The target is a DUF3888 domain-containing protein from Bacillaceae.

Target sequence: MLTKKLLLLFFGMSLIAGIDSAESKVSQAAVTAKPLEDLSIYFLTPYITKSVLNYYGEKSGSQWWKAKIINVKNLEQGSYYHFLVTVQVETFQGAHNPPYAKDVMTFHIKNDRITLIRYQHYKEKSSPSPRSQSRH

Starting minibinder sequence: MFSREKLKKFLQEILERFKNGKRPPSKEDLEEIMKKHGLDGSKIDKVRKLVLPYLFKILFKRS

Folding the sequences together gives this model.
């Protein structure tokens, strides 16, 4: 067994094979998937924000919340890291004012390049909205 | 400028420290860990671009 005396520094490295065999712990511990999703959204934040503002207009006052990563697709093309990542958000104006929407963004991640390749807008139903009198 | 080994070690520490999901990492937590691994916080956009593919490799492999 590789019990490198210095390798307390490399516990993660020497445990990589153990982590691979414990890959089922992600399915058993969905809790570990949540921190990854939160971290991924944290790092995606400027791209999500730019995409929302580009869609609605930079002066729209549009904001977003409740981001979810709803799909991750691996695109192997001879480099380490090609992904399509699909993010769903809820959008609103100012202090949570209508119009509301669920917007879905697909990002292409190729190594250090992150580009928006698809933006889908799904306007929320407004039938229970108290704003119907001002929306003609 | 940033080595892939530094980024990998950064991700491993993030996962280790927050693996139980009791709280999400804060901005301060991430900046502290970036600094520890020689990832300059003033270059956070560059770090972001380099880290995202590794995050999605791990996330895809688990999903």
């Amino acid at each position: 067994m590789l019990t490198k005396k210095l390798l307390l520094l490399f516990f993660g490295m020497s445990l990589i094979a153990g982590i691979d065999s414990a890959e089922s712990k992600v399915s058993q511990a969905a809790v570990t998937a949540k921190p990854l999703e939160d971290l991924s959204i944290y790092f995606l934040t400027p791209y999500i924000t730019k995409s929302v503002l580009n869609y609605y207009g930079e002066k729209s006052g549009s904001q977003w919340w409740k981001a979810k990563i709803i799909n991750v697709k691996n695109l192997e093309q001879g480099s380490y890291y090609h992904f399509l990542v699909t993010v769903q958000v809820e959008t609103f104006q100012g202090a949570h004012n209508p119009p509301y929407a669920k917007d879905v963004m697909t990002f292409h991640i190729k190594n250090d390049r992150i580009t928006l390749i698809r933006y889908q807008h799904y306007k929320e139903k407004s039938s229970p909205s108290p704003r119907s009198q001002s929306r003609h | 400028m940033f080595s892939r080994e530094k980024l990998k070690k950064f991700l491993q520490e993030i996962l280790e420290r927050f693996k139980n999901g009791k709280r999400p990492p804060s901005k301060e937590d991430l900046e502290e860990i970036m600094k520890k691994h020689g990832l300059d916080g003033s270059k956070i956009d560059k770090v972001r671009k380099l880290v995202l593919p590794y995050l999605f490799k791990i996330l895809f492999k688990r999903s």

All structures and outcomes here come from computational prediction, and none is an experimental measurement.

## Trial 1: K61Q

K61Q, in the binder's third helix, is expected to enhance affinity. The starting design cannot be placed reliably on the target, and Gln61 makes no consistent contact, so the contacts offer no explanation. This variant becomes the template.

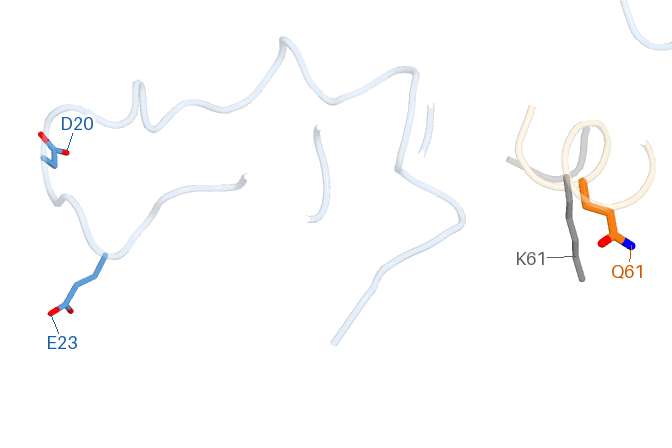
K61Q near target Asp20 and Glu23, with the old side chain gray, the new one orange and target residues blue. Dashes in these pictures mark polar contacts in a single prediction; the discussion ignores those that don't recur across predictions.

## Trial 2: L52I

With L52I, predicted binding is greatly improved. In helix 3, binder Leu52 rests against target Phe43, Leu44 and Ile114; isoleucine keeps these partners and adds Tyr47 and Ile109. The binder repositions, and its Arg48 gains hydrogen bonds to the backbone of target Tyr42 and Phe43, while its Lys49 leaves target Tyr47. Branching closer to the backbone probably suits this hydrophobic patch better. L52I joins the template.

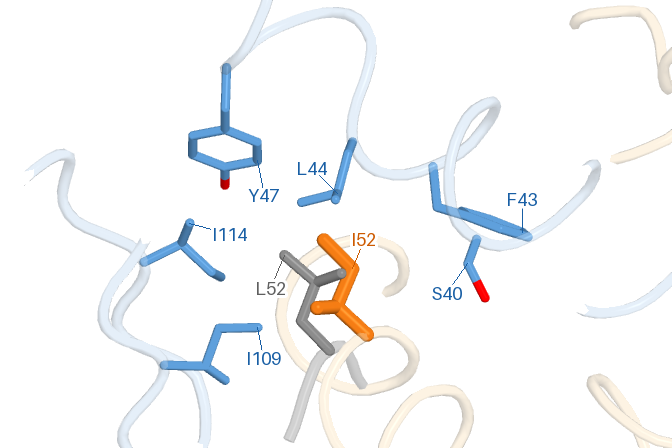
L52I with target Phe43, Leu44, Tyr47, Ile109 and Ile114.

## Trial 3: I14V+R48S

I14V+R48S is expected to reduce affinity sharply. In binder helix 1, Val14 touches target Leu39 just as isoleucine does. In helix 3, Ser48 still meets target Phe43 but lacks arginine's two backbone hydrogen bonds and its contact with target Pro46, and the pose changes. Serine's short reach is a plausible cause, though neither mutation is tested alone. The template stays.

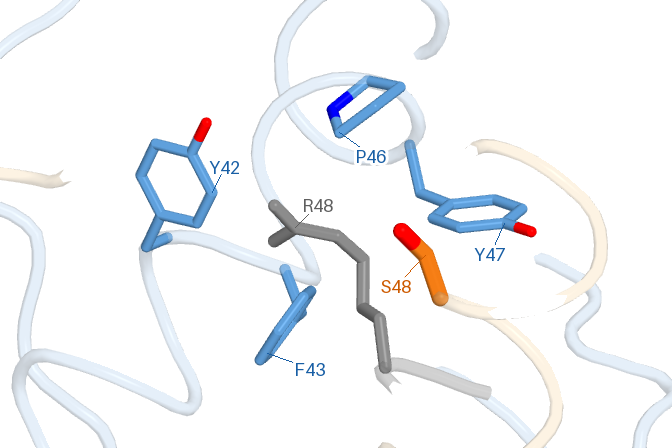
R48S with target Tyr42, Phe43, Pro46 and Tyr47.

## Trial 4: F18Y

Predicted binding is reduced by F18Y. Binder Phe18, in helix 1, has no lasting target contact, whereas tyrosine lies against target Pro35, Asp38 and Leu39 and hydrogen-bonds to Asp38. Meanwhile, binder Ile52, Tyr54 and Arg62 lose target Ile109, Tyr81 and Thr32, respectively. The new polar contact may not repay those losses along helix 3. Phe18 is kept.

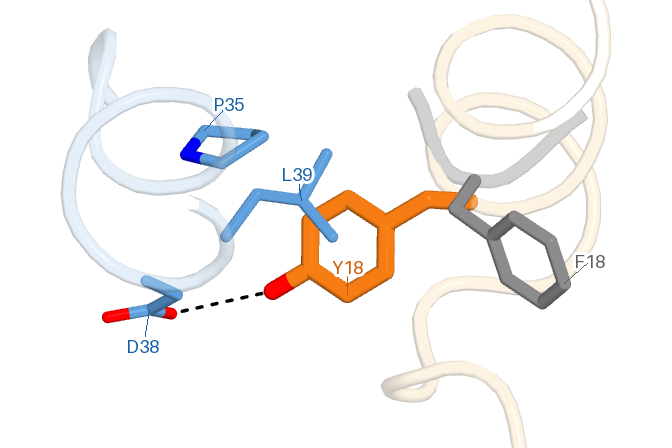
F18Y with target Pro35, Asp38 and Leu39.

## Trial 5: P53G+F56L

Together, P53G+F56L improve predicted binding. Binder Pro53 sits against target Tyr81 and Asn111, while glycine only grazes Tyr81 and Phe83. One helical turn along, binder Phe56 spans target Ser40, Leu44, Ile69, Val72, Phe83, Val85 and Ile109; leucine retains just the strand residues Val72, Phe83 and Val85.

The binder settles differently: its Phe18 reaches target Leu39, and its Pro25 and Leu30 reach target Phe43, although Arg48 loses its hydrogen bond to target Tyr42. Less bulk on helix 3 may let the rest of the binder sit better, but the credit cannot be divided. Both mutations enter the template.

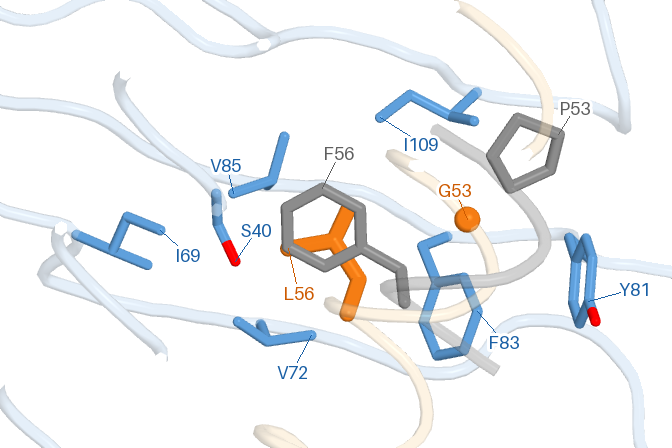
P53G+F56L with target Val72, Tyr81, Phe83, Val85 and nearby residues.

## Trial 6: Y54A

Y54A lowers predicted affinity. Both tyrosine and alanine at this helix 3 position touch target Tyr81, but a methyl group presumably covers much less of that loop's aromatic ring. Contacts also reshuffle: binder Phe18 and Pro25 lose target Leu39 and Phe43, while binder Ile14 and Leu15 pick up target Leu39 and Leu36. Tyr54 remains.

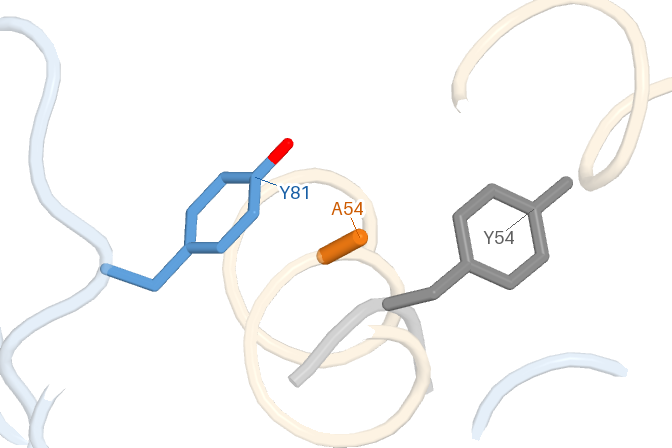
Y54A with target Tyr81.

## Trial 7: R48F+L56W

For R48F+L56W, predicted binding is strongly reduced. Binder Arg48 now only brushes target Phe43, and phenylalanine engages Phe43, Leu44, Ile109 and Ile114, overlapping the patch used by binder Ile52. Binder Trp56 keeps target Val72 but trades Phe83 and Val85 for Asn74. The pose moves, and the binder's Pro24–Pro25 loop loses packing and a backbone hydrogen bond with target Tyr42. Either large ring could be displacing the binder. Neither is adopted.

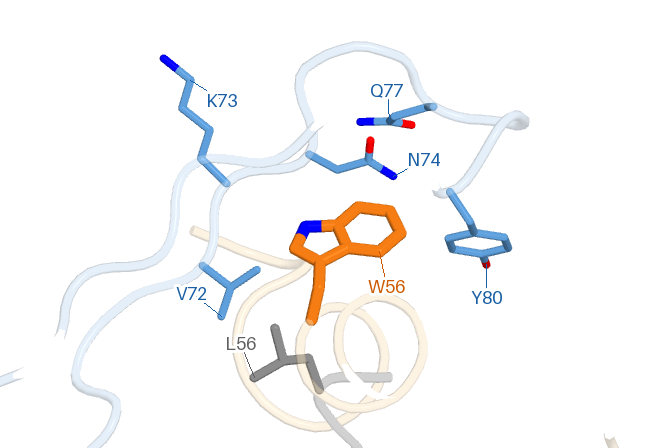
L56W with target Val72, Lys73, Asn74, Gln77 and Tyr80, the old binder overlaid on the new pose.

## Trial 8: G53S

A large drop in affinity is predicted for G53S. Where binder Gly53 leaves room, serine presses against target Tyr81 and hydrogen-bonds to the backbone of Asn111. The binder shifts, its Tyr54 losing target Tyr81 and its Leu56 losing target Val72. In this template, even a small side chain seems to disturb the seating of helix 3, despite the added hydrogen bond. Glycine is retained.

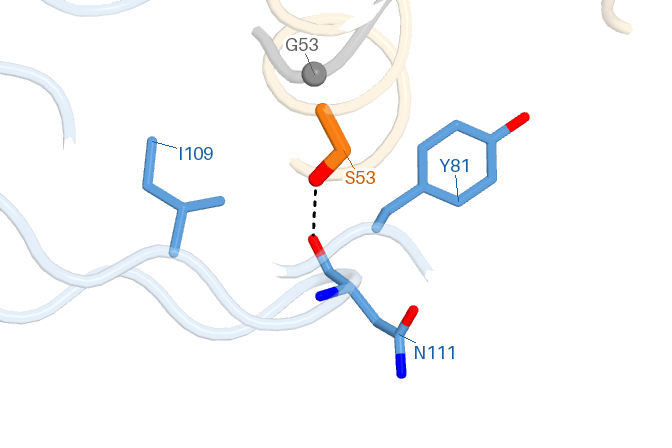
G53S with target Tyr81, Ile109 and Asn111.

## Trial 9: L50Y+L59A

L50Y+L59A markedly weakens predicted binding. Binder Tyr50 preserves leucine's contacts with target Asn111 and Asp112 and adds Tyr81. Farther along helix 3, Ala59 keeps target Leu36 but no longer reaches Glu37. In the altered pose, binder Ile52, Leu55 and Leu56 lose target Tyr47, Ser40 and Val72, respectively. Enlarging one end of the helix while trimming the other may unsettle its middle, though the two effects are not separated. The template is unchanged.

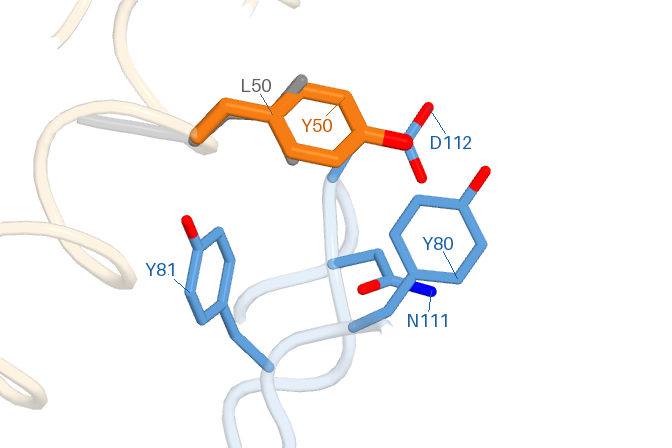
L50Y with target Tyr80, Tyr81, Asn111 and Asp112, the old binder overlaid on the new pose.

## Trial 10: I14S

With I14S, expected affinity falls steeply. Binder Ile14 makes only glancing contact with target Phe43, and serine touches Leu39 instead. The binder rearranges on the target, with Phe18 leaving target Leu39 and the Pro24–Pro25 loop losing contacts with target Tyr42. Isoleucine may help support the binder's own hydrophobic core, which would fit the decline in Trial 3, where this side chain also shrinks. Ile14 stays.

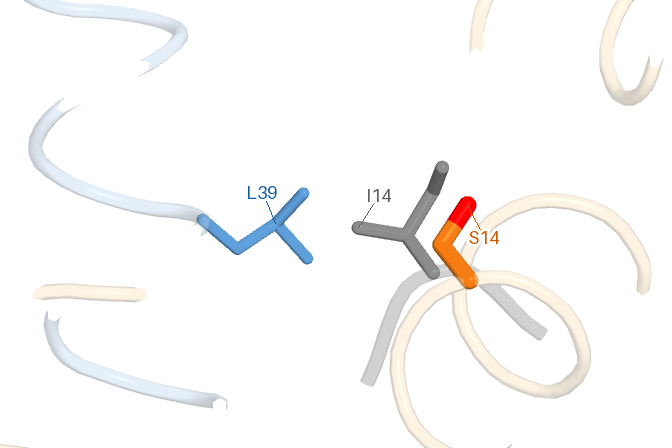
I14S with target Leu39, the old binder overlaid on the new pose.

## Trial 11: L50A

Predicted binding is much reduced by L50A. Binder Leu50 lies against the target's Asn111–Asp112 loop, but alanine merely skims Tyr81. As the pose shifts, binder Phe18, Pro25 and Tyr54 lose target Leu39, Phe43 and Tyr81, respectively. Leucine probably braces this end of helix 3. Trial 9 hints that a larger residue is no substitute, although a second mutation clouds that comparison. Leu50 is kept.

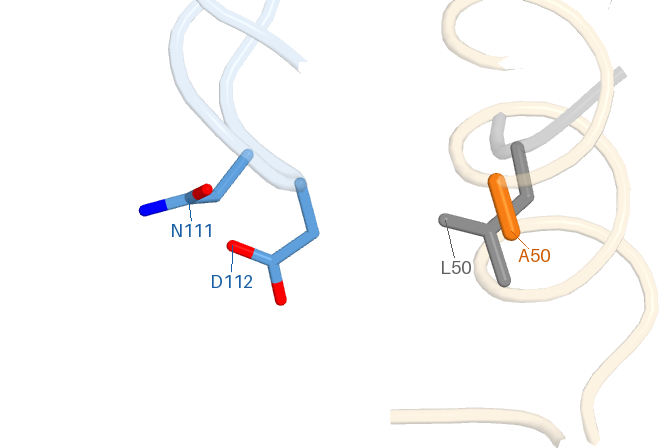
L50A with target Asn111 and Asp112.

## Trial 12: E16K

E16K is expected to reduce affinity. Neither glutamate nor lysine at this helix 1 position holds a stable contact with the target, so the interface does not account for the effect of reversing the charge. The template keeps Glu16.

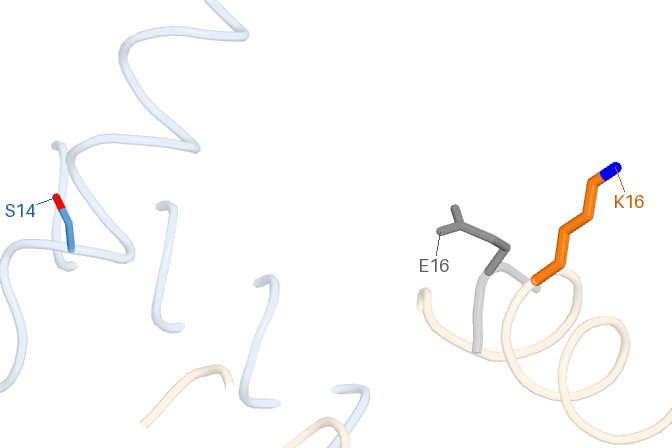
E16K near target Ser14.

## Trial 13: L55F

L55F brings a large loss in predicted affinity. Binder Leu55 nestles against Leu39, Ser40 and Phe43 on the target helix; phenylalanine exchanges Ser40 for Leu36. Its binder neighbors Ile52 and Leu56 lose target Tyr47 and Val72. The ring is hydrophobic like leucine, but its shape appears to interfere with their packing. Leu55 remains.

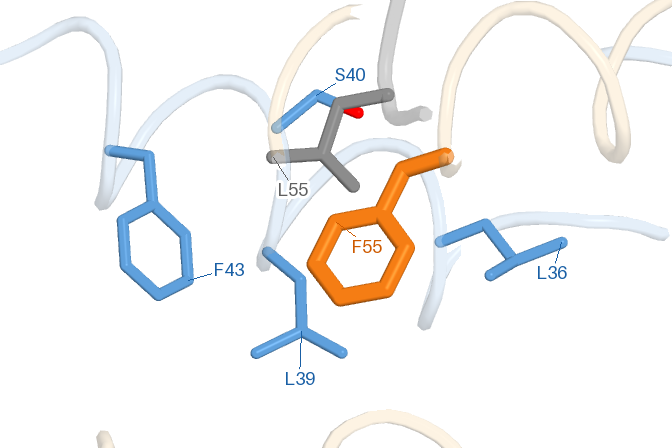
L55F with target Leu36, Leu39, Ser40 and Phe43.

## Trial 14: K49E

Under K49E, predicted binding is severely reduced. Binder Lys49, in helix 3, contacts target Tyr47, Asp112 and Ile114, while the glutamate variant has no reliable placement on the target. Lysine likely suits this site because its hydrocarbon stem can cover nonpolar residues and its positive charge complements Asp112, which would repel glutamate. The mutation is discarded.

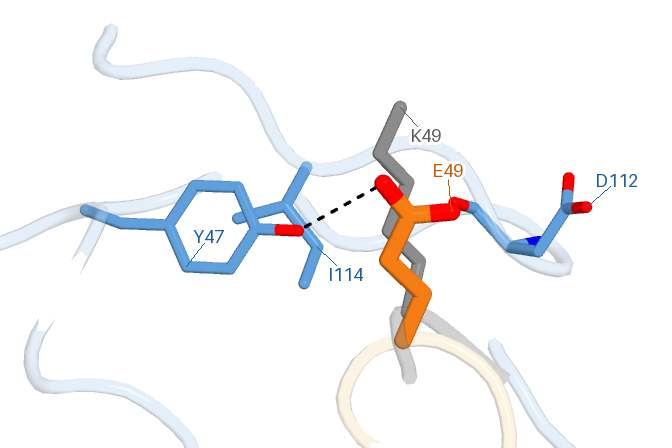
K49E with target Tyr47, Asp112 and Ile114.

## Trial 15: L11F+L55M

The pair L11F+L55M reduces predicted binding. In binder helix 1, Leu11 has only marginal contact with target Tyr81, and phenylalanine meets Leu36 instead. Binder Met55 keeps target Leu39, Ser40 and Phe43 and adds Leu36. However, the pose moves and binder Ile52 loses target Tyr47, as with L55F. That recurrence suggests leucine fits position 55 better, but L11F may also contribute. Neither is carried forward.

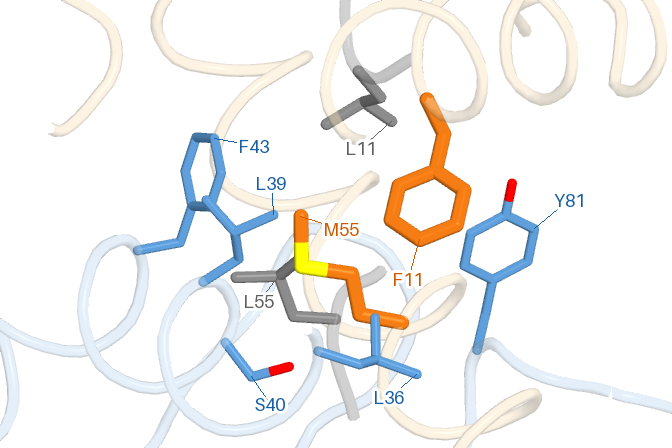
L11F+L55M with target Leu36, Leu39, Ser40, Phe43 and Tyr81.

## Trial 16: P24Y

P24Y is expected to enhance affinity. In the binder loop between helices 1 and 2, Pro24 contacts only target Tyr42. Tyrosine keeps that partner and extends to Asp38 and Leu39. A ring at this edge of the interface can apparently cover more of the target helix without crowding existing contacts. P24Y joins the template.

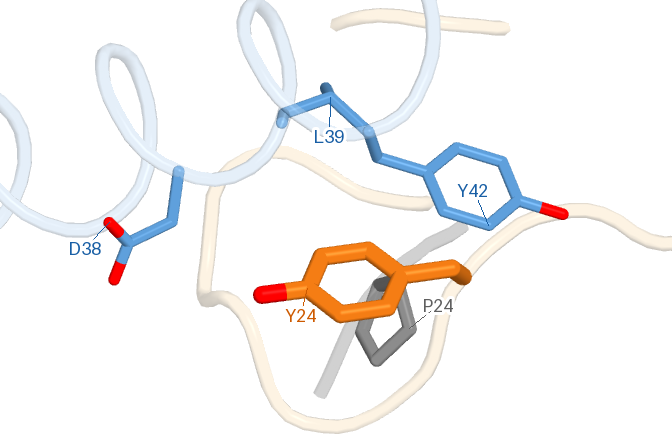
P24Y with target Asp38, Leu39 and Tyr42.

## The resulting design

The best design overall carries P24Y+L52I+P53G+F56L+K61Q. Its predicted binding is greatly improved over the start, and its interface is modelled with confidence.

Final sequence: MFSREKLKKFLQEILERFKNGKRYPSKEDLEEIMKKHGLDGSKIDKVRKLVIGYLLKILFQRS

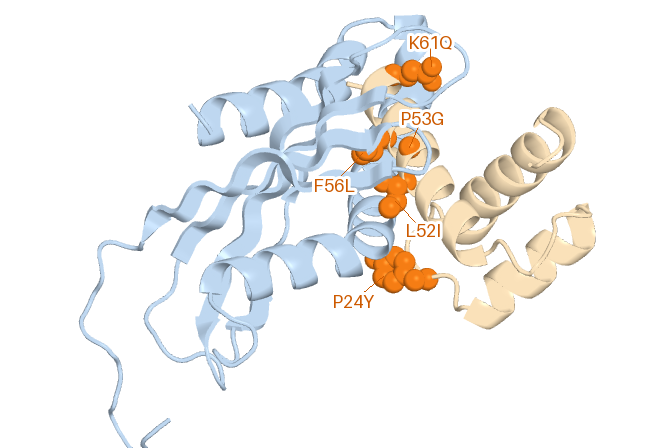
The whole final complex, with the target pale blue, the binder pale orange and side chains that differ from the start as orange spheres.

## What the predictions favor against this target

The predictions favor a binder helix with closely fitting aliphatic side chains: Ile52 against target Phe43, Leu44 and Tyr47; Leu55 against target Leu39, Ser40 and Phe43; and Leu56 against target Val72, Phe83 and Val85. Binder Leu59 and Phe60 extend this surface toward target Leu36 and Val72, though neither is tested alone.

Facing the target's loops, the preferred binder residues are a positive Lys49 near Asp112, Leu50 against Asn111 and Asp112, a space-saving Gly53, and an aromatic Tyr54 against Tyr81. Along the target helix, binder Tyr24 adds useful coverage, beside Pro25 and its backbone hydrogen bond to target Tyr42. In binder helix 1, Ile14, Glu16 and Phe18 are preferred over the replacements tried.

The predictions disfavor a negative charge at binder position 49, trimming positions 14, 50 or 54, and adding bulk at 53 or 55. Large rings at 48 and 56 are disfavored as a pair. Extra contacts or hydrogen bonds are best avoided when they cost helix 3 its existing packing.